The target is the Hpt domain protein from Pirellula sp. SH-Sr6A, possibly only one domain of the full protein.

Target sequence: MLMNKKLHSPLAFDPDFTPVLIEFVSNLRLRDAAIREALRSKDLPSLRRIAHQLKGAFGAYGFPALTNLAADVERLIDSGEGLRDIAIASDRLLDAMSLVSAEPETL

Starting binder, a minibinder of 84 residues and the first template: SEDGEVELELKISVRPRRGEGAERLLPPRGRRILRVLIEMARRQGGPKVIVRYKARNRREADRVVVLAKIFFDVDEEVEEEEEQ

Here is the predicted structure of the unmutated complex.
């Protein structure tokens, strides 16, 4: 049996925060587009800023796996790594972002 | 105990306001808590501040921490529950 594994946040179980979580997740499309544009234009300062912002946001909204992936992009840029390695890390972040769900995890 | 008051001490790095779009989606209680946190941070000034918030119970304390993380950079949090 094949399963599509989404990434969930424990915040989805709190009705007071579900509207802000839904808004955050729905806006990830804008962040995805900004990352892709920064990669295409080789704009590492912009990519670093976006990765830093996502690291904070994913931590706040309860997606620790994505916090780690965003931190990796930021770290590679700060370390002066080549564009290939930065692009690979960015693609991993983008792939994980596509799995983010605002729905509570089914038990 | 979950029924006891919780004192929060939040080490916050004061930054330009963030998460402004999310504020409108908070219930009235959440917006009220956020306004208190903003005012406490504003009054202290400087790049890093310590905000002390007395939550009525564990549930409110957890919400305050989430709100602070969404709208500020929280460097450290310390909690102490009061027994009845």
């Amino acid at each position: 049996m094949l399963m599509n594994k989404k990434l969930h946040s424990p915040l989805a179980f709190d009705p007071d925060f579900t509207p802000v979580l839904i808004e955050f997740v729905s806006n990830l499309r804008l962040r995805d587009a900004a990352i892709r544009e920064a990669l295409r234009s080789k704009d590492l300062p912009s990519l670093r800023r976006i990765a830093h912002q996502l690291k904070g946001a994913f931590g706040a909204y309860g997606f620790p796996a994505l916090t780690n992936l965003a931190a990796d992009v930021e770290r590679l840029i700060d370390s002066g790594e080549g564009l290939r390695d930065i692009a690979i890390a960015s693609d991993r972040l983008l792939d994980a972002m596509s799995l983010v769900s605002a729905e509570p995890e089914t038990l | 105990s979950e029924d006891g008051e919780v004192e929060l001490e939040l080490k916050i790095s004061v930054r330009p306001r963030r998460g402004e779009g999310a504020e409108r989606l908070l219930p009235p209680r959440g917006r009220r808590i956020l306004r208190v946190l903003i005012e406490m941070a504003r009054r202290q000034g400087g790049p890093k501040v310590i905000v002390r918030y007395k939550a009525r119970n564990r549930r409110e304390a957890d919400r305050v921490v989430v709100l602070a993380k969404i709208f500020f950079d929280v460097d450290e949090e310390v909690e102490e529950e009061e027994e009845q």

Every structure and binding effect described here is computed, not measured; plausible as they may look, they remain predictions.

### Trial 1: Ala22→Val + Leu25→Met + Leu67→Phe

All three mutations swap one hydrophobic side chain for another. In the template, binder loop residues Ala22 and Leu25 both lie against target Val20, with Leu25 also covering target Pro19 and Glu23. Leu67, on the binder's second helix, rests on target Phe17.

The variant is predicted to impair binding strongly, so the starting design remains the template. The model no longer settles on a reliable placement, which leaves no new contacts to read. Perhaps the altered size and shape of these side chains disturb a close fit, but the three changes cannot be separated.

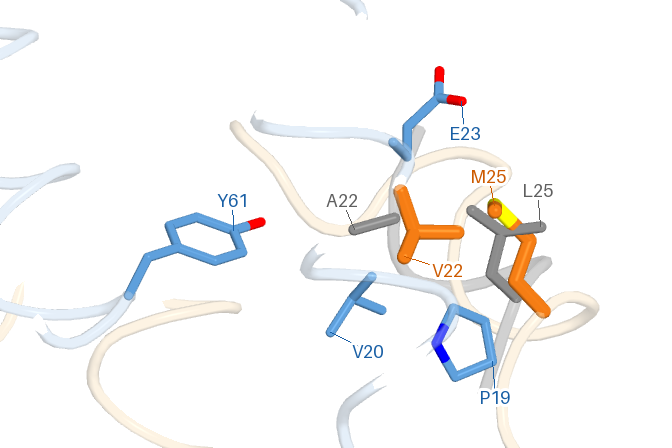
Binder mutations Leu25→Met and Ala22→Val near target Pro19, Val20, Glu23 and Tyr61, with the old side chains in gray, the new ones in orange and the target's residues in blue. Only one of the repeated predictions is pictured each time, with dashes for its possible hydrogen bonds; the text counts only contacts that most of the models share.

### Trial 2: Leu25→Ala + Arg29→Lys + Lys69→Leu

Leu25 is shortened to alanine, giving up most of the side chain that covers target Pro19, Val20 and Glu23. On helix 1, Arg29 forms a salt bridge with target Asp16, and lysine would keep the positive charge. On helix 2, Lys69 lies against target Ala60, and leucine removes its charge.

Binding is predicted to weaken, and the template stays unchanged. The predicted pose is too uncertain to show what the new side chains do. One possible reason is that alanine is too small to cover the surface that Leu25 covers.

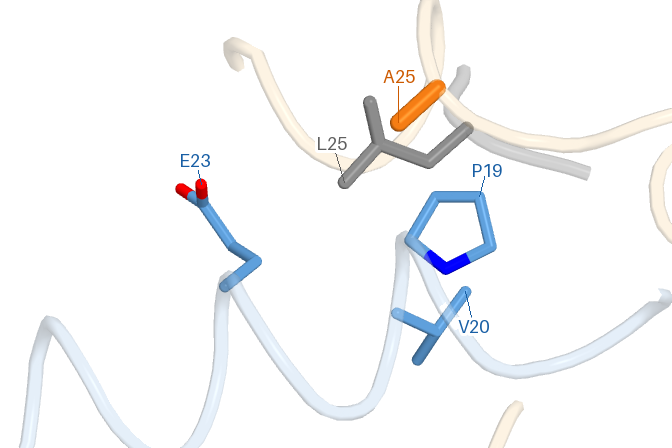
Binder mutation Leu25→Ala beside target Pro19, Val20 and Glu23.

### Trial 3: Leu25→Ile + Arg63→Ile + Leu67→Ile

Three isoleucines go in together. Leu25 and Leu67 have the hydrophobic contacts already described. Arg63, on helix 2, does a different job: it forms salt bridges with target Asp14 and Asp16 and also lies along target Phe17.

This variant is predicted to weaken binding by a wide margin, and the starting design is kept. Again, no dependable arrangement emerges at the three positions. The loss of positive charge at position 63 is a likely contributor, since isoleucine cannot pair with two aspartates.

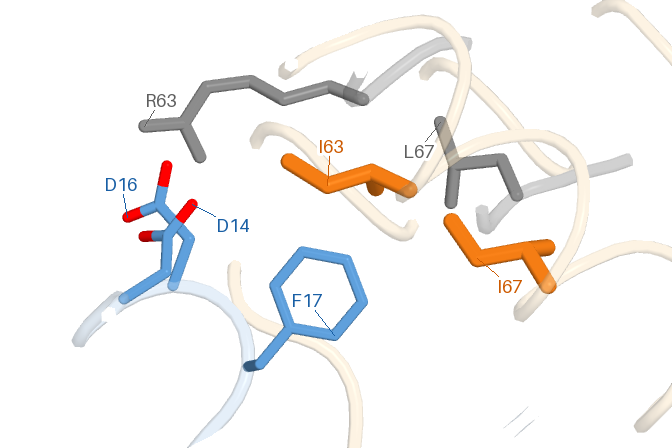
Binder mutations Arg63→Ile and Leu67→Ile facing target Asp14, Asp16 and Phe17.

### Trial 4: Pro27→Val + Arg29→Lys + Arg63→Leu + Val66→Thr

Pro27, in the binder loop, touches target Asp16, the same residue that Arg29 pairs with. Arg63 bridges target Asp14 and Asp16, while Val66, on helix 2, sits against target Leu11 and Phe17. The mutations keep the charge at 29, remove it at 63, and make position 66 more polar.

The predicted effect is a large loss of binding, so the template does not change. The interface is not modelled with enough confidence to list replacement contacts. Leucine at 63 leaves the two target aspartates without their charged partner, which may account for part of the loss.

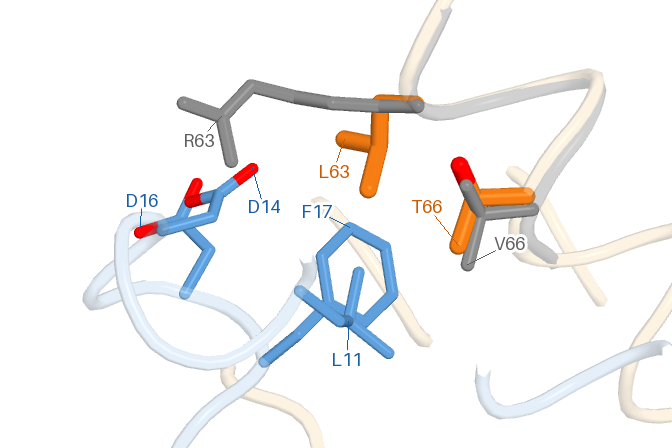
Binder mutations Arg63→Leu and Val66→Thr, laid onto the earlier design's pose, near target Leu11, Asp14, Asp16 and Phe17.

### Trial 5: Arg29→Gln + Arg63→Ala + Val66→Phe

Both arginines that pair with target Asp16 lose their charge here: Arg29 becomes a neutral polar residue, and Arg63 becomes a small hydrophobic one. Val66, which contacts target Leu11 and Phe17, gains a bulky aromatic ring.

The variant is predicted to impair binding severely, and the starting design is still the template. No trustworthy contacts can be assigned to the new residues. Removing two positive charges from an acidic patch is a reasonable partial explanation, though the larger ring at 66 could also matter.

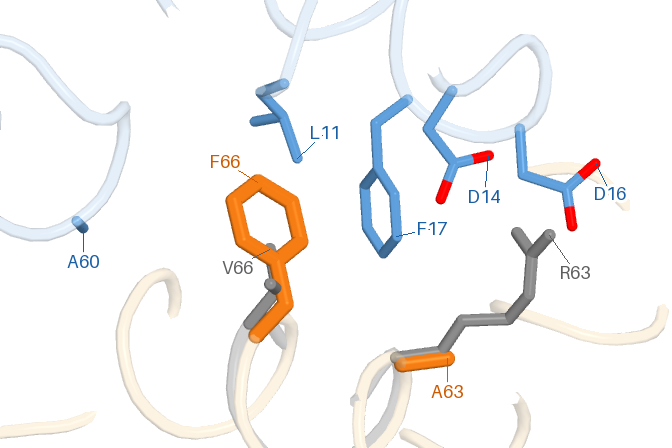
Binder mutations Val66→Phe and Arg63→Ala, laid onto the earlier design's pose, near target Leu11, Asp14, Asp16, Phe17 and Ala60.

### Trial 6: Gly30→Leu

A single mutation is tested. Gly30 lies on helix 1 of the binder and, having no side chain, makes no steady contact with the target. Leucine adds a sizeable hydrophobic group there.

Binding is predicted to improve greatly, and the variant becomes the new template. Leu30 now reaches target Asp16 and Phe17. Because nothing else changed, the predicted gain belongs to this mutation, probably because leucine gives the aromatic Phe17 a hydrophobic partner that glycine could not.

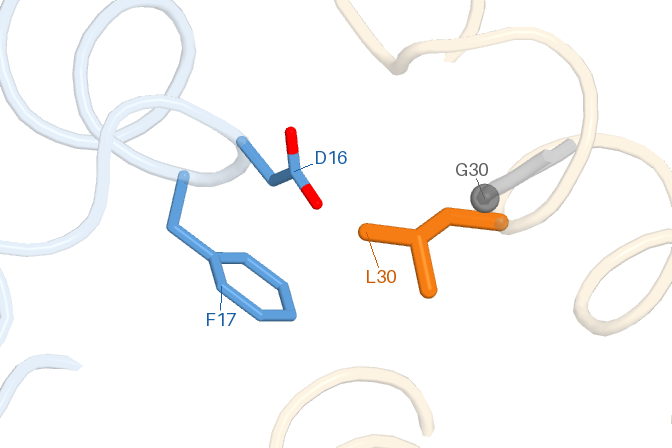
Binder mutation Gly30→Leu beside target Asp16 and Phe17.

### Trial 7: Ala22→Leu + Ile50→Val + Glu77→Val

In the current template, Ala22 only grazes target Val20, and leucine makes it longer. Ile50 and Glu77 sit on strands of the binder, away from any steady target contact; the first is trimmed slightly, and the second trades a charge for a hydrophobic group.

The variant is predicted to strengthen binding, so all three mutations are carried forward. Leu22 now lies against target Glu23, while the neighboring Leu26 loses its firm contact with target Val20. Positions 50 and 77 still touch nothing. The larger side chain at 22 may help by covering more of the target, but the two distant changes could also contribute.

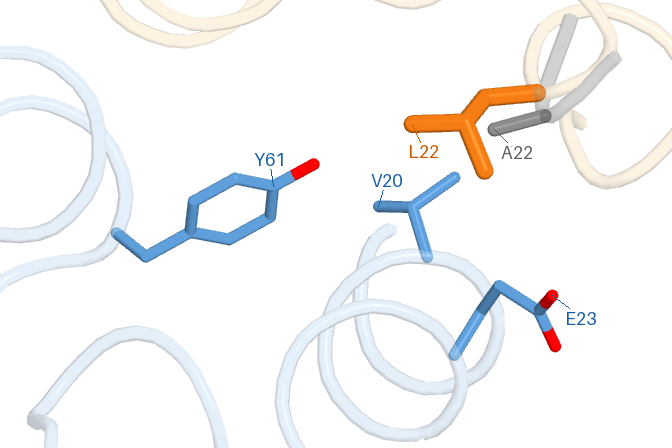
Binder mutation Ala22→Leu near target Val20, Glu23 and Tyr61.

### Trial 8: Asp73→Glu + Asp75→Glu + Val78→Glu

These mutations fall on the binder's third strand, where none of the original residues steadily contacts the target. The first two lengthen an acidic side chain without altering its charge; the third replaces a hydrophobic residue with an acidic one.

An improvement in binding is predicted, and the variant becomes the template. Glu73 just brushes target His52, and Glu75 and Glu78 remain clear of the target. Elsewhere, the unchanged loop residue Arg18 comes to rest on target Gly56. These contacts are too slim to explain the gain with confidence.

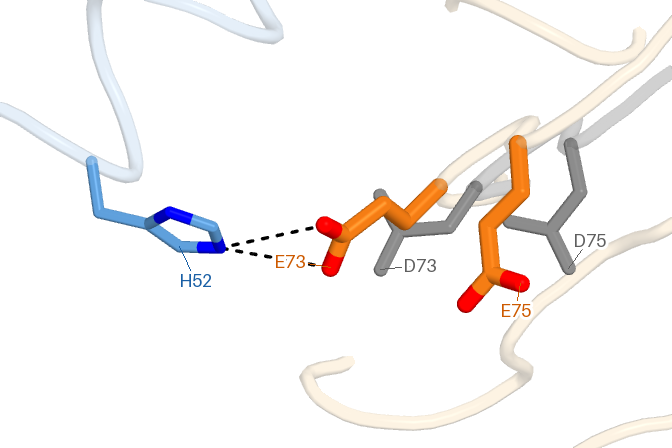
Binder mutations Asp73→Glu and Asp75→Glu near target His52.

### Trial 9: Arg18→Asp + Leu26→Val + Arg63→Lys

Arg18 lies on target Gly56, and its side chain hydrogen-bonds to that residue's backbone; aspartate reverses its charge. Leu26 has only a light touch on target Val20, and valine is slightly smaller. At 63, lysine replaces arginine but stays positive.

Predicted binding is essentially unchanged, so the template is kept. Asp18 loses the contact with Gly56, and Val26 lightly touches target Asp16 and Val20. Lys63 retains the salt bridges to target Asp14 and Asp16 as well as the contact with Phe17. This suggests that position 63 needs a positive charge more than it needs arginine specifically.

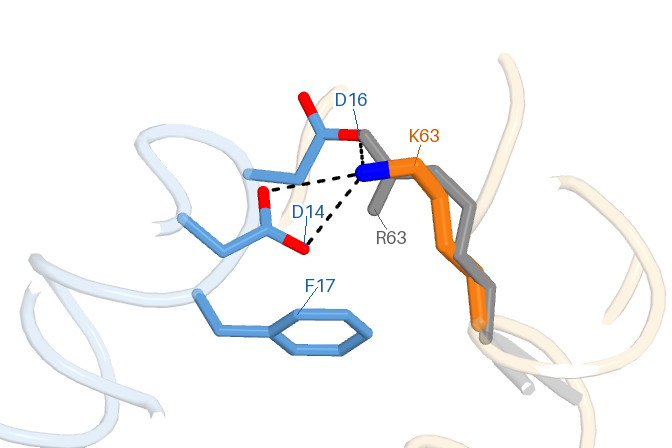
Binder mutation Arg63→Lys facing target Asp14, Asp16 and Phe17.

### Trial 10: Leu22→Tyr + Leu25→Gln + Leu30→Pro + Arg63→Met

Leu22 touches target Glu23, and Leu25 covers Pro19, Val20 and Glu23. Leu30 sits on target Asp16 and Phe17, near the residues held by Arg63. The variant brings in an aromatic ring at 22, a polar amide at 25, a proline at 30 and an uncharged side chain at 63.

It is predicted to weaken binding drastically, and the template stands. The model gives no firm position for the altered interface. Methionine is long but neutral, so the lost pairing with target Asp14 and Asp16 is a likely factor among several.

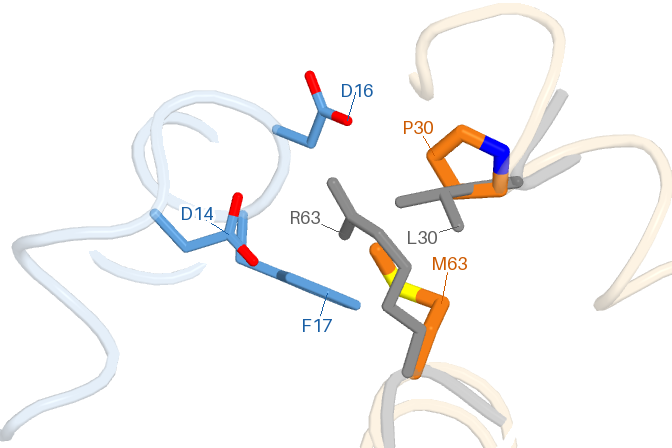
Binder mutations Arg63→Met and Leu30→Pro, laid onto the earlier design's pose, near target Asp14, Asp16 and Phe17.

### Trial 11: Arg18→Ser + Arg63→Gly + Leu67→Val

Arg18 contacts target Gly56, Arg63 bridges target Asp14 and Asp16, and Leu67 rests on target Phe17. Serine is shorter and neutral, glycine has no side chain at all, and valine is a little smaller than leucine.

A steep drop in binding is predicted, leaving the template as it was. No clear set of contacts replaces the old one. Glycine at 63 offers neither charge nor bulk to the target, which probably hurts, although the other two mutations may add to the effect.

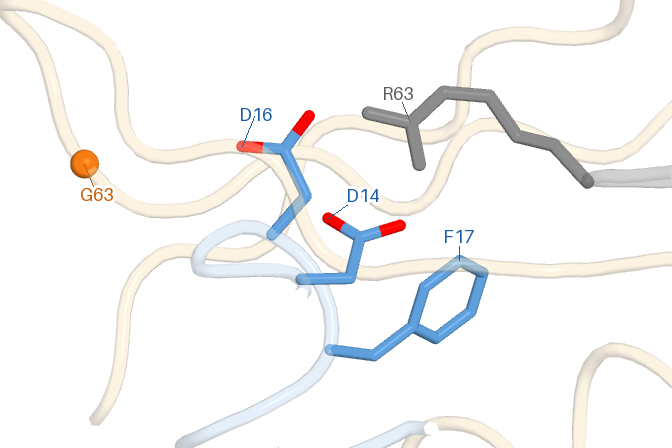
Binder mutation Arg63→Gly, laid onto the earlier design's pose, near target Asp14, Asp16 and Phe17.

### Trial 12: Glu82→Leu

Glu82 lies in a loop near the binder's C-terminal end and makes no steady contact with the target. The single mutation replaces its negative charge with a hydrophobic side chain.

The change is predicted to leave binding about where it was, so the template is retained. Leu82 does not reach the target either. Arg18 no longer rests on target Gly56 in this model, yet the prediction hardly moves, which hints that this contact contributes little.

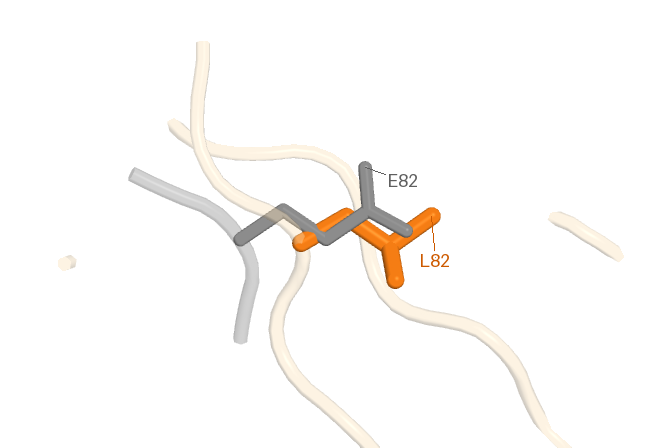
Binder mutation Glu82→Leu, with no target residue close enough to be drawn.

### Trial 13: Leu22→Ala + Pro27→Arg + Leu30→Gln

Leu22 touches target Glu23, Pro27 touches target Asp16, and Leu30 lies on target Asp16 and Phe17. The mutations shorten the first side chain, place a positive charge at the second, and make the third polar.

The variant is predicted to impair binding, and the template remains in place. Ala22 only skims target Val20. Arg27 gains a salt bridge with Asp16, Gln30 forms a hydrogen bond to that residue's backbone, and binder Arg24 pairs with target Glu23. These polar gains do not appear to compensate for the lost hydrophobic cover, including Leu30's contact with Phe17.

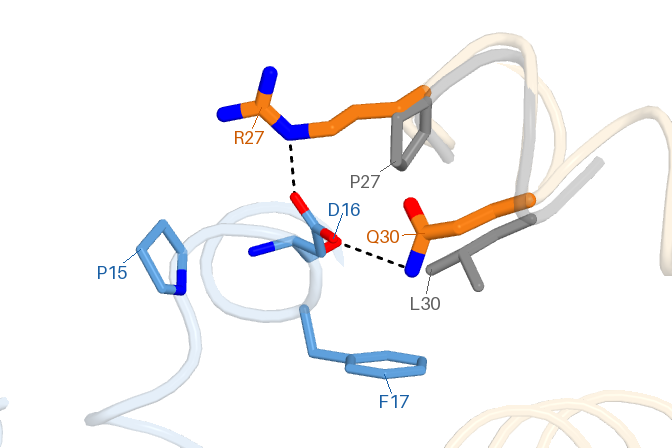
Binder mutations Leu30→Gln and Pro27→Arg near target Pro15, Asp16 and Phe17.

### Trial 14: Leu22→Phe + Arg63→Trp + Val66→Met

Each new side chain here is large and hydrophobic. Leu22 contacts target Glu23, Arg63 pairs with target Asp14 and Asp16 while lying on Phe17, and Val66 sits against target Leu11 and Phe17.

Binding is predicted to be much weaker, so the template is not replaced. The new side chains have no well-defined placement. Tryptophan could in principle suit the aromatic Phe17, but it cannot supply the positive charge that the neighboring aspartates seem to call for.

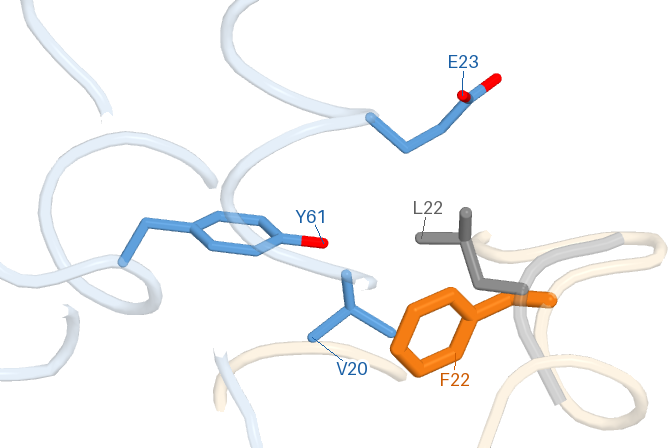
Binder mutation Leu22→Phe, laid onto the earlier design's pose, near target Val20, Glu23 and Tyr61.

### Trial 15: Leu30→Gln + Arg63→Val + Lys69→Ile

Leu30 covers target Asp16 and Phe17, Arg63 holds Asp14 and Asp16, and Lys69 lies against target Ala60. Position 30 turns polar, while 63 and 69 each exchange a positive charge for a branched hydrophobic side chain.

The predicted result is a severe loss of binding, and the template is unchanged. How the altered surface would meet the target is left unresolved. With valine at 63, the salt bridges to the aspartates are no longer possible, a probable but not isolated cause.

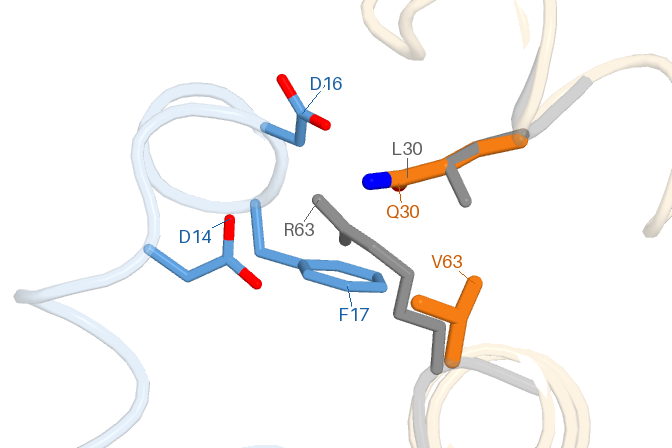
Binder mutations Arg63→Val and Leu30→Gln, laid onto the earlier design's pose, near target Asp14, Asp16 and Phe17.

### Trial 16: Leu25→Ile + Pro27→Arg + Val66→Arg + Ile70→Phe

Leu25 covers target Pro19, Val20 and Glu23, and Pro27 touches Asp16. On helix 2, Val66 meets target Leu11 and Phe17, and Ile70 meets target Phe17 and Tyr61. Two arginines and a phenylalanine enter, along with a change of shape at 25.

This variant is predicted to impair binding by a large amount; the template carries on. The model offers no reliable view of the new contacts. A charged arginine at 66 is poorly matched to hydrophobic Leu11 and Phe17, which may be one reason.

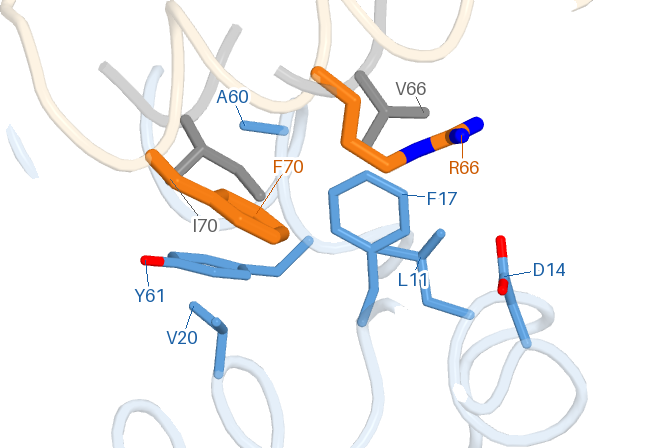
Binder mutations Ile70→Phe and Val66→Arg near target Leu11, Asp14, Phe17, Val20, Ala60 and Tyr61.

### Trial 17: Arg18→Thr + Leu30→Phe + Val66→Ile + Lys69→Met

Arg18 contacts target Gly56, Leu30 covers Asp16 and Phe17, Val66 sits on Leu11 and Phe17, and Lys69 lies against Ala60. The changes at 30 and 66 stay hydrophobic but add bulk, whereas those at 18 and 69 remove positive charge.

Binding is predicted to fall sharply, and the template is kept. Yet Phe30, Ile66 and Met69 touch the same target residues as their predecessors; only Thr18 loses its contact. The contacts therefore do not explain the size of the drop.

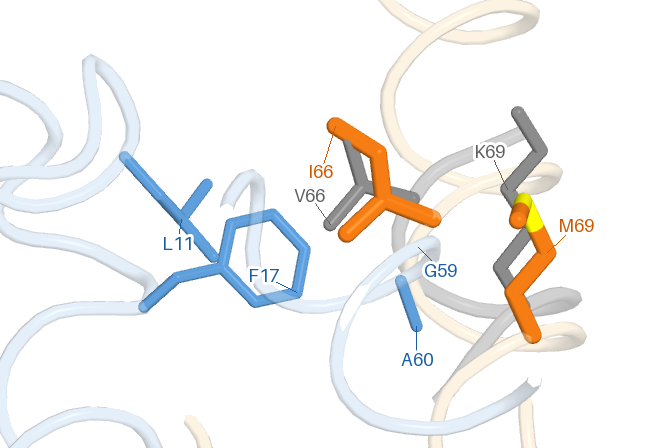
Binder mutations Val66→Ile and Lys69→Met near target Leu11, Phe17, Gly59 and Ala60.

### Trial 18: Ser13→Asn + Arg18→Lys + Arg29→Pro + Val36→Ala

Of these four residues, only Arg18 contacts the target in the template, at Gly56. Arg29 no longer has the steady pairing with target Asp16 seen in the starting design. Ser13 is on the first strand, and Val36 is farther along helix 1.

The variant is predicted to improve binding, and it becomes the template. None of the four new residues steadily touches the target, and Lys18 gives up the contact with Gly56. The gain therefore has no explanation in the contacts, and no single mutation can be credited.

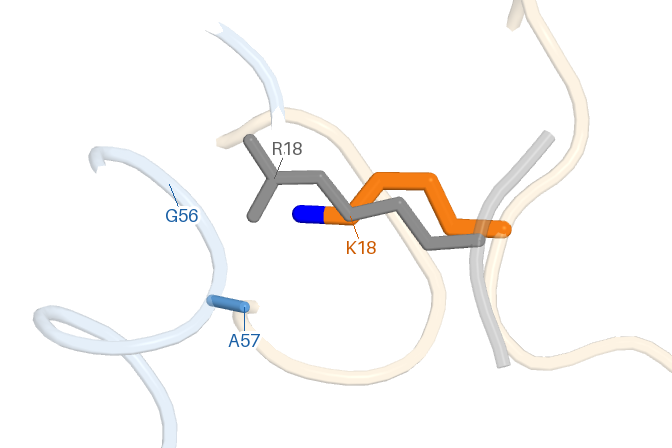
Binder mutation Arg18→Lys near target Gly56 and Ala57.

### The best design and what this target wants

The best design overall is the variant from Trial 18, which is predicted to bind far more strongly than the starting binder.

Final binder sequence: SEDGEVELELKINVRPRKGEGLERLLPPPLRRILRALIEMARRQGGPKVVVRYKARNRREADRVVVLAKIFFEVEEVEEEEEEQ

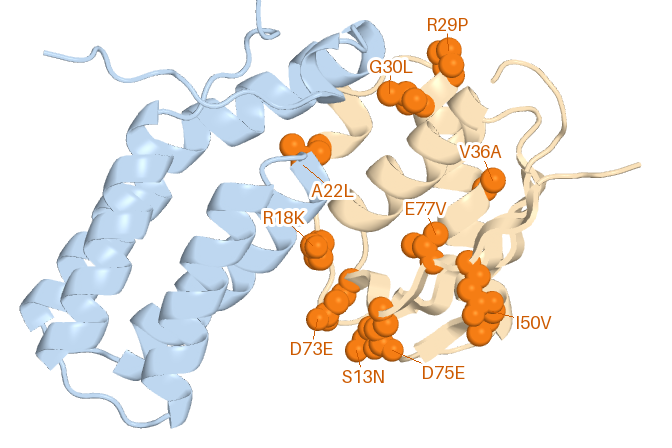
The whole final complex, with the target in pale blue, the binder in pale orange and the side chains that differ from the starting design as orange spheres.

The predictions favor a binder that combines a hydrophobic surface with one well-placed positive charge. Position 63 should be arginine or lysine, facing target Asp14 and Asp16. Every neutral replacement there appears in a variant with strongly impaired predicted binding, though always alongside other mutations.

Position 30 favors leucine against target Phe17, the clearest lesson because Gly30→Leu was tested alone. Glutamine and proline occur there only in weakened variants. So does phenylalanine, even though it keeps the same contacts.

Around these two positions, the predictions favor keeping Leu25 over target Pro19, Val20 and Glu23, and Val66 and Leu67 against the Phe17 region. Even similar hydrophobic replacements at these sites appear only in weakened variants, so shape may matter as well as polarity. Leucine at 22 accompanies a gain, while valine, tyrosine, phenylalanine and a return to alanine accompany losses. Pro27, Lys69 and Ile70 are also best left alone, on thinner evidence.

Avoid removing the charge at 63, making position 30 polar, or putting a charge at 66. Extra polar contacts near Asp16 do not reliably make up for lost hydrophobic cover. Position 18 looks more forgiving, since its contact with Gly56 can disappear without a predicted penalty. Finally, some predicted gains come with mutations far from the target, and their causes remain open.